Nanobody variants against a PqqD family chaperone from Methyloversatilis discipulorum

The chemical problem at this site was to cover a patch of nonpolar side chains while also satisfying the polar groups that run through it. The target, the HPr-rel-A system PqqD family peptide chaperone from Methyloversatilis discipulorum, presented strands with backbone available for hydrogen bonding, a neighboring helical surface, and acidic residues on both sides. A binder that displaces water from such a surface has to offer something in return.

Target sequence: MNRVLWSLVTPEAMSVVNWPDGSVLYNARTTTTTMLTRTAGAIVARLKAGAADTDALAGLWPADDDLPLLELLDALARHGILRAAD

Starting nanobody (VHH, 126 residues): EVQLVESGGGLVQPGGSLRLSCAASGRISSFFMMAWYRQAPGKGRELVAGITNEGLIIYADSVKGRFTISRDNAKNTLYLQMNSLRPEDTAVYYCAAVSARPDFLVPVTPESFDYWGQGTLVTVSS

Predicted complex (target, then binder):
């Protein structure tokens, strides 16, 4: 698979609130709250506008080569926040 | 080994106030996050309030404006000030902590917390 498209599991139910030290994700469907790092919060906020492939998400930090984006996406997916589309 | 001990629960009339305390055996400044959870009879544990070591605070919608979480690092104690109490606030209140900073996220669910107190009962009844 050369290109993975990512999307939020329930974008209409998810709210992200940014804070200086990170972000808070609230899922109104499950009534759950998740504390996110700043970069995780930016991924979720971007995906609220629609699905994006991994390259588009990497483009949010064009000067940051150190971001472990695939690990970040996998962590968000493992917690049911986003999913890979076929 | 970290131990958390809650105190301050009791019987109070609607509209009343209580202050819960959670004494920790370790330095609370070294925890990534501490939180108060509550469990009403027949229900799961639900988040009441949380605070990180950097001062980010969150509240459940049902308690916003009525409850205040705070901590005193010198006394090694987490607090929950509970004002304008209602019968639906009746529950066992638990103190919980996460010691390690996560790489990307911490779900604010009971499974994410490493340490728990034994709980203190709050009853709001006329």
């Amino acid at each position: 698979m050369n290109r993975v498209l990512w999307s939020l599991v329930t974008p209409e139910a998810m709210s992200v609130v940014n804070w200086p030290d990170g972000s808070v994700l609230y899922n109104a469907r499950t009534t759950t709250t998740t504390m996110l790092t700043r970069t995780a919060g930016a991924i979720v906020a971007r995906l609220k506008a629609g699905a994006a492939d991994t390259d588009a998400l990497a483009g949010l930090w064009p000067a940051d080569d150190d971001l472990p984006l695939l690990e970040l996406l996998d962590a968000l997916a493992r917690h049911g926040i986003l999913r890979a589309a076929d | 080994e970290v131990q958390l001990v809650e105190s301050g629960g009791g019987l109070v009339q609607p509209g009343g106030s209580l202050r819960l305390s959670c004494a920790a055996s370790g330095r609370i400044s070294s925890f990534f996050m501490m939180a108060w959870y509550r469990q009403a009879p027949g229900k799961g544990r639900e988040l009441v309030a949380g605070i990180t070591n950097e001062g980010l605070i969150i509240y459940a919608d049902s308690v916003k404006g009525r409850f205040t979480i705070s901590r005193d690092n010198a006394k090694n104690t987490l607090y929950l000030q509970m004002n304008s109490l209602r019968p639906e606030d009746t529950a066992v209140y638990y103190c919980a902590a996460v010691s390690a900073r996560p790489d990307f996220l911490v779900p604010v669910t009971p499974e994410s917390f490493d340490y728990w107190g034994q709980g203190t009962l709050v009853t709001v009844s006329s």

Numbering is sequential along each chain and follows no antibody scheme. All structures and outcomes here were computed, and none was measured in an experiment.

In the starting model, the binder's CDR2 lay against target W19, D21, V24 and M35, and M33 in CDR1 also reached target M35. CDR3 made backbone hydrogen bonds to target T33, M35 and T37, and set its side chains against the stretch from target P68 to H79. Each variant was made from the best design so far, called the baseline, and compared with it.

1. The P102→N variant was predicted to keep about the affinity of the starting design. Neither the proline nor the asparagine at this CDR3 position held a steady contact with the target. The mutation traded a rigid ring for a more flexible, polar residue without supplying a new interaction, and it was not carried forward.

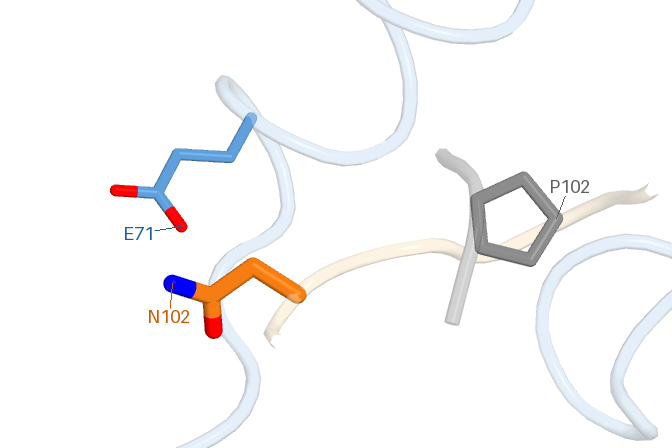
P102→N near target E71, with the old binder laid onto the new pose and, as in all close-ups, the old side chain gray, the new one orange and target residues blue. In every panel, a dashed line is a polar contact in that particular model; only those that persist from model to model count as bonds in the text.

2. Relative to the baseline, L105→W greatly weakened the predicted association with the target. The CDR3 leucine had fitted against target T34, L76 and H79, between a strand and a helix. With tryptophan, the binder could not be placed reliably, so there were no trustworthy new contacts to interpret. The indole may have been too large for that space, and L105 stayed.

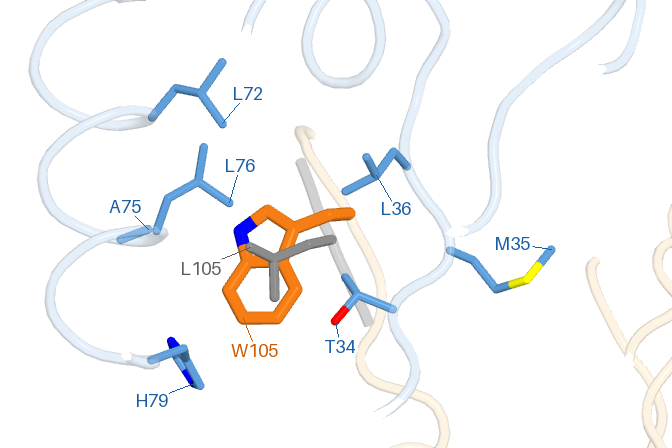
L105→W with target T34, M35, L36, L72, A75, L76 and H79.

3. For F104→M, the computed binding verdict was strongly unfavorable. Binder F104 in CDR3 had rested on target P68, E71, L72 and A75 while its backbone hydrogen bonded to target T37. The methionine variant gave no dependable model of the complex. Methionine is also nonpolar and has the same backbone groups, which suggests that the broad, rigid ring was what suited this surface. The baseline kept F104.

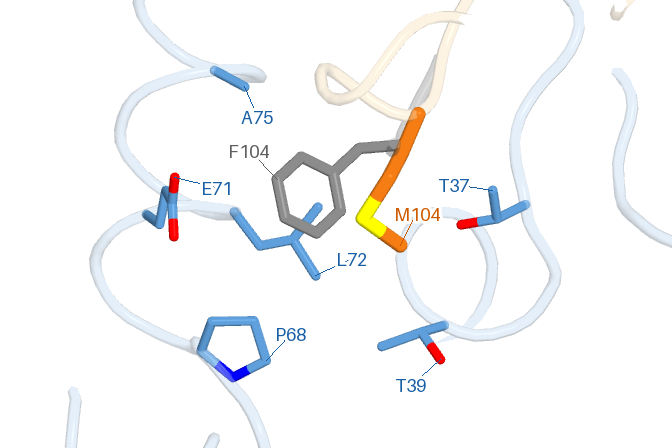
F104→M with target T37, T39, P68, E71, L72 and A75.

4. The E54→D variant was predicted to gain affinity and became the baseline. In CDR2, the glutamate had pressed against target D21, bringing like charges together. Aspartate, shorter by a methylene, remained near that charge but no longer lay against the residue. Easing an awkward contact is a plausible explanation, although the repulsion was not removed. Elsewhere, binder V108 lost its contact with target T34.

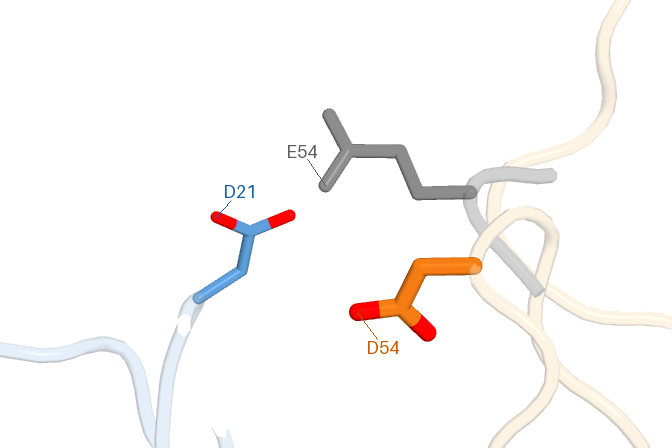
E54→D with target D21.

5. Relative to the D54 baseline, P102→N greatly weakened the modelled association and was dropped. The proline had only grazed target T37, and asparagine found no steady partner. Other parts of the interface shifted: binder F32 met target T37, binder T52 met target M35, and binder D54 touched target D21 with their charges no longer close. These contacts do not explain so large a loss. Proline may have helped shape CDR3, but any such role depended on context, since the same mutation had been neutral in variant 1.

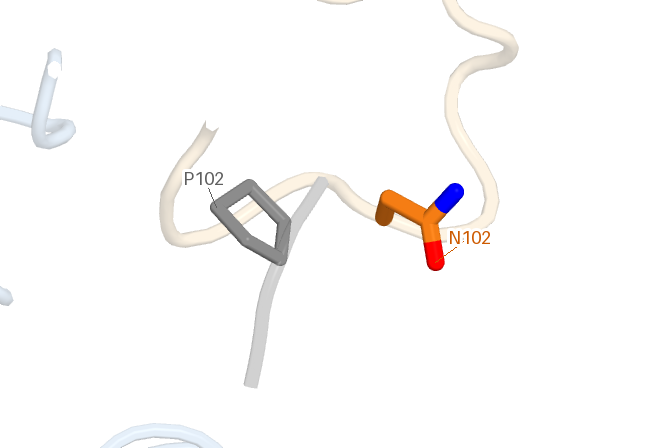
P102→N with the old binder laid onto the new pose and no target residue close enough to be drawn.

6. For D103→R, the predicted effect on binding was favorable. The CDR3 aspartate had made only a glancing contact with target T37, whereas arginine formed a salt bridge with E71 on the target's helix. Reversing the charge and lengthening the side chain probably let this position use an acidic partner that aspartate could not. R103 joined D54 in the baseline.

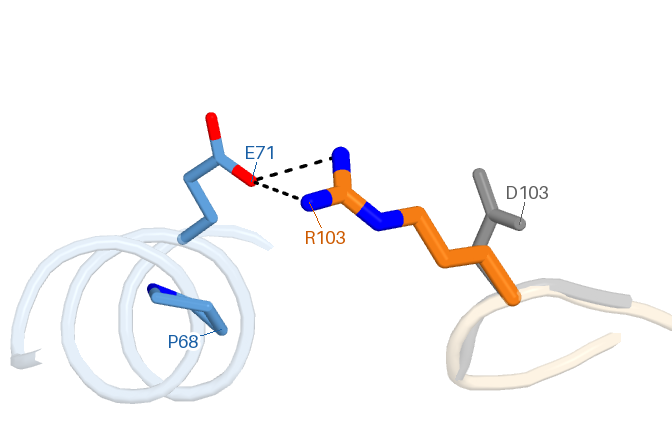
D103→R with target P68 and E71.

7. The L56→F variant was expected to bind about as well as the baseline. Leucine at this CDR2 position lay on W19, V24 and M35 of the target's strands, and phenylalanine covered the same residues. The patch apparently had room for an aromatic ring but offered little reward for the extra bulk, so L56 remained.

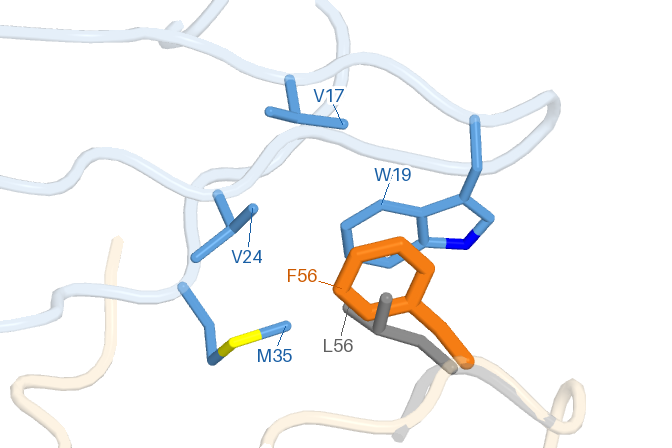
L56→F with target V17, W19, V24 and M35.

8. Relative to the baseline, L56→V left the predicted association essentially unchanged. The shorter valine still reached target W19 but gave up V24 and M35, while binder F104 picked up contact with target A75. Taken with the phenylalanine result, this suggested that position 56 was fairly tolerant of nonpolar side chain size. Valine was not adopted.

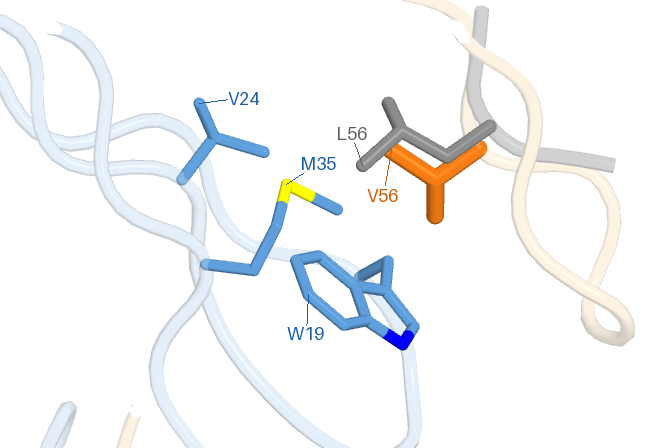
L56→V with target W19, V24 and M35.

9. For D54→E together with L56→T, the computed binding verdict was favorable, and both mutations entered the baseline alongside R103. Threonine kept the leucine's contacts with target W19 and M35, lost V24, and added a hydrogen bond to target D21. The restored E54 again leaned on D21, with the like charges close. Binder F104 gained contact with target A75 and binder V108 with target T34, while binder P107 left target H79. Threonine's methyl and hydroxyl groups plausibly suited a nonpolar patch bordered by a carboxylate. Glutamate had also fared worse than aspartate earlier, but neither mutation was tested alone on this baseline, so the gain belongs to the pair.

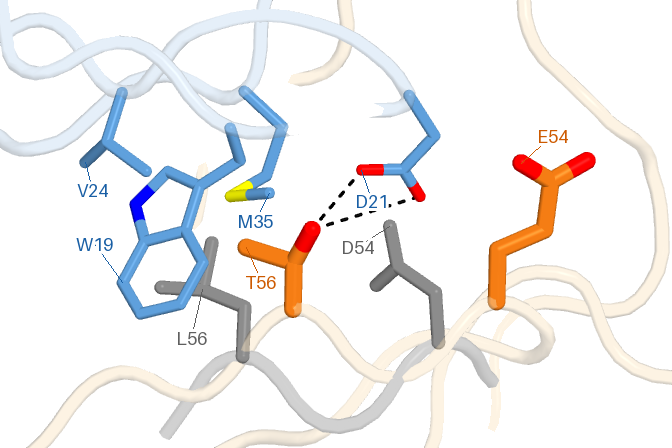
L56→T and D54→E with target W19, D21, V24 and M35.

10. The variant combining P102→L and R103→I was predicted to suffer a large loss of affinity. Isoleucine could not keep the arginine's salt bridge to target E71 and merely brushed target T37. Leucine exchanged the proline's faint contact with T37 for a faint one with E71. Binder E54 moved from target D21 to T37, binder F32 and T52 gained contacts, and binder V106 no longer nestled against target M35. Losing the charge pair and altering the loop could each have hurt, and this variant did not separate them. Neither mutation was kept.

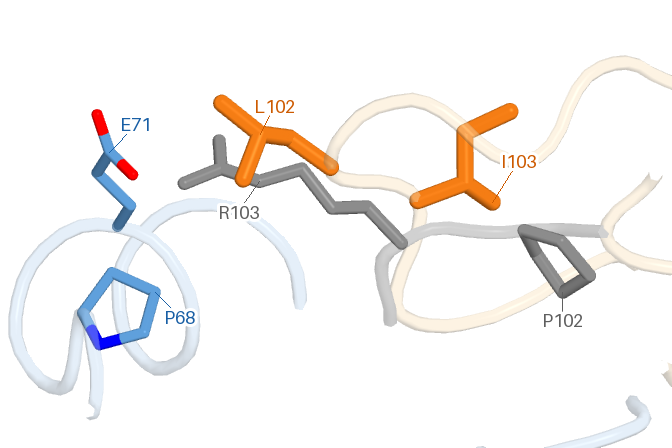
R103→I and P102→L with target P68 and E71.

11. Relative to the baseline, L105→Y weakened the computed association. Tyrosine retained the leucine's contacts with target T34 and H79 and reached L36 and A75, but lost L76. Binder P107 also regained target H79. Touching more of the target did not help here, perhaps because a flat ring with a polar tip could not fill the space by L76 as the branched leucine had. L105 was retained.

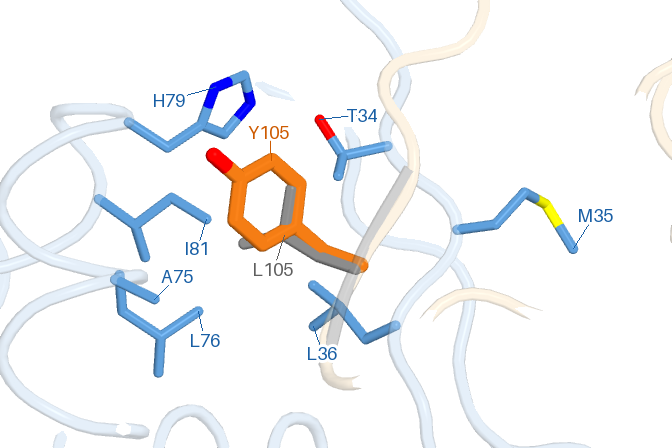
L105→Y with target T34, M35, L36, A75, L76, H79 and I81.

12. For E54→N with T56→I, the predicted effect on binding was unfavorable. Asparagine stayed against target D21 and removed the like-charge pairing. Isoleucine kept target W19 and M35 and added G22, but had no hydroxyl to hydrogen bond with D21. Binder V106 also lost its close fit against target M35. The missing hydrogen bond may have outweighed any relief from repulsion, though the mutations cannot be judged separately. The baseline stood.

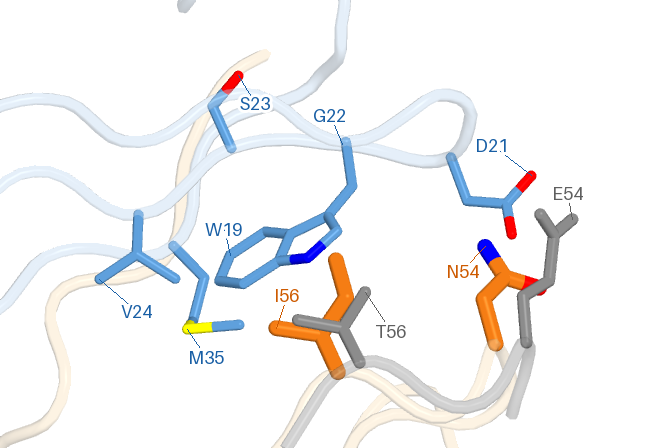
T56→I and E54→N with target W19, D21, G22, S23, V24 and M35.

13. The L105→S variant was predicted to bind far more weakly and was set aside. Serine made a hydrogen bond to target H79 in place of the leucine's packing against T34, L76 and H79, and binder V108 lost contact with target T34. The new polar interaction apparently could not make up for leaving a largely nonpolar space underfilled.

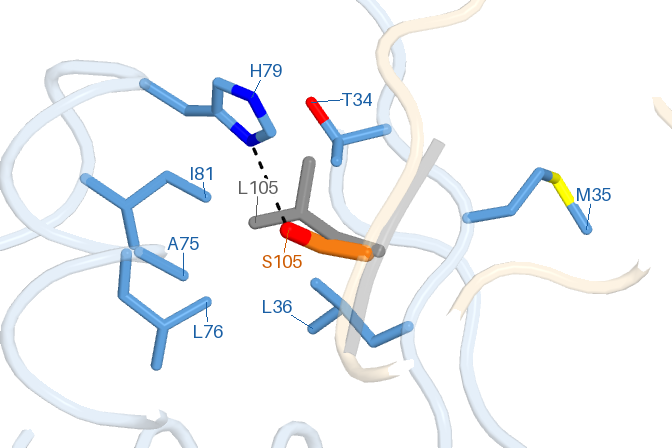
L105→S with target T34, M35, L36, A75, L76, H79 and I81.

14. Relative to the baseline, T56→L with P102→S greatly weakened the modelled association. Leucine spread across target W19, G22, S23, V24 and M35 but gave up the threonine's hydrogen bond to D21. Serine lost the proline's light touch on target T37 and made no steady contact. Elsewhere, binder L105 shifted from target L76 to L36, binder I58 left target V24, and binder F32 and T52 met target T37 and M35, respectively. The lost hydrogen bond, a change in how CDR3 sat, or both could have been responsible. Neither mutation was carried forward.

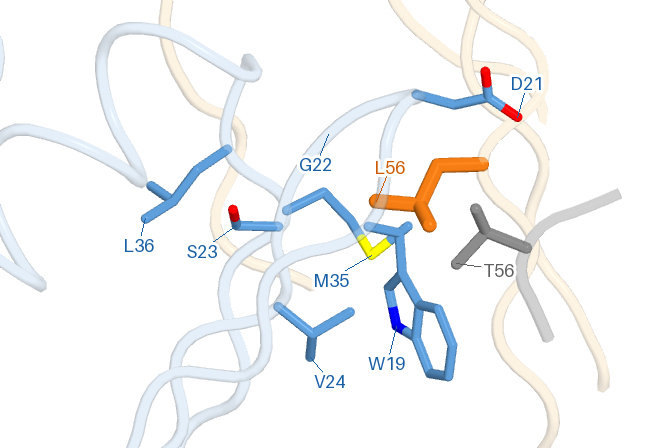
T56→L with target W19, D21, G22, S23, V24, M35 and L36.

15. For P102→L alone, the computed binding verdict was strongly unfavorable, so proline stayed. Leucine had no steady target contact where proline had skimmed T37. Binder V106 and V108 lost their packing against target M35 and T34, respectively, and the charge on binder E54 moved away from target D21. Binder F32, T52 and P107 gained contacts. This mutation from variant 10 was therefore enough to cause a large predicted loss even with R103 present. The recurring new contacts at F32 and T52 suggest that, in the later baselines, replacing proline changed how the whole nanobody sat.

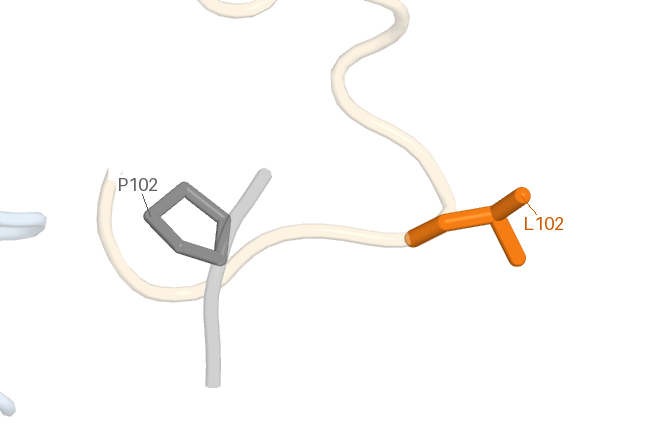
P102→L with the old binder laid onto the new pose and no target residue near enough to be shown.

16. The L105→G variant was predicted to lose a great deal of affinity and was not kept. Glycine removed the side chain that had met target T34, L76 and H79, and the modelled complex was too uncertain for its contacts to be read. An empty space and a more flexible CDR3 backbone were both plausible causes.

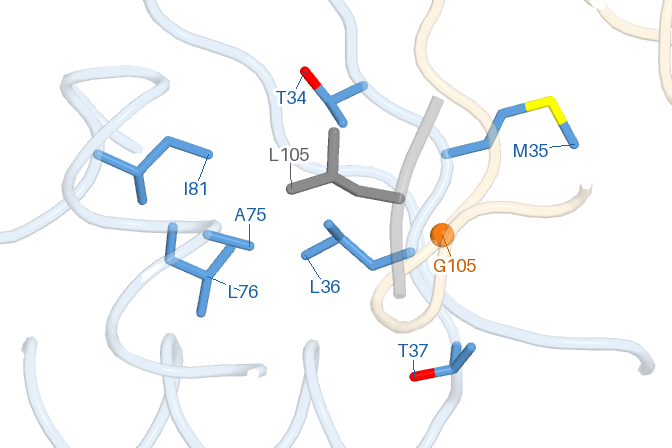
L105→G with target T34, M35, L36, T37, A75, L76 and I81.

The best design overall was variant 9, which ranked far above the start in predicted binding and had a confidently modelled interface. It differed from the start only by L56→T and D103→R, because position 54 had returned to glutamate.

Final sequence: EVQLVESGGGLVQPGGSLRLSCAASGRISSFFMMAWYRQAPGKGRELVAGITNEGTIIYADSVKGRFTISRDNAKNTLYLQMNSLRPEDTAVYYCAAVSARPRFLVPVTPESFDYWGQGTLVTVSS

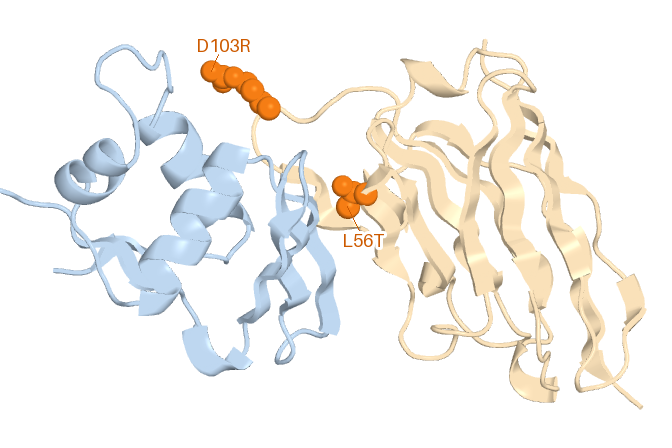
The whole final complex, with the target pale blue, the binder pale orange and the side chains that differ from the start as orange spheres.

For this target, the predictions favored a CDR3 whose backbone at F104, V106 and V108 paired with target T37, M35 and T33, respectively. Binder position 104 preferred phenylalanine to methionine against the helical surface. Position 105 did best with a medium, branched, nonpolar leucine between target T34, L76 and H79, and both larger aromatics and smaller residues fared worse. At position 103, the models favored a long, positive side chain that could reach target E71.

On the strand side, the favored design covered target M35 with binder M33 and I58 and offered hydrogen bonds to target D21 from binder T52 and T56. Position 56 tolerated several nonpolar sizes, but the best combination had threonine there, touching target W19 and M35 while bonding to D21. No general preference was settled at position 54. The predictions argued against resizing L105, giving up the F104 ring, or treating P102 as free to change because it hardly met the target: replacing that proline was tolerated only in the starting design.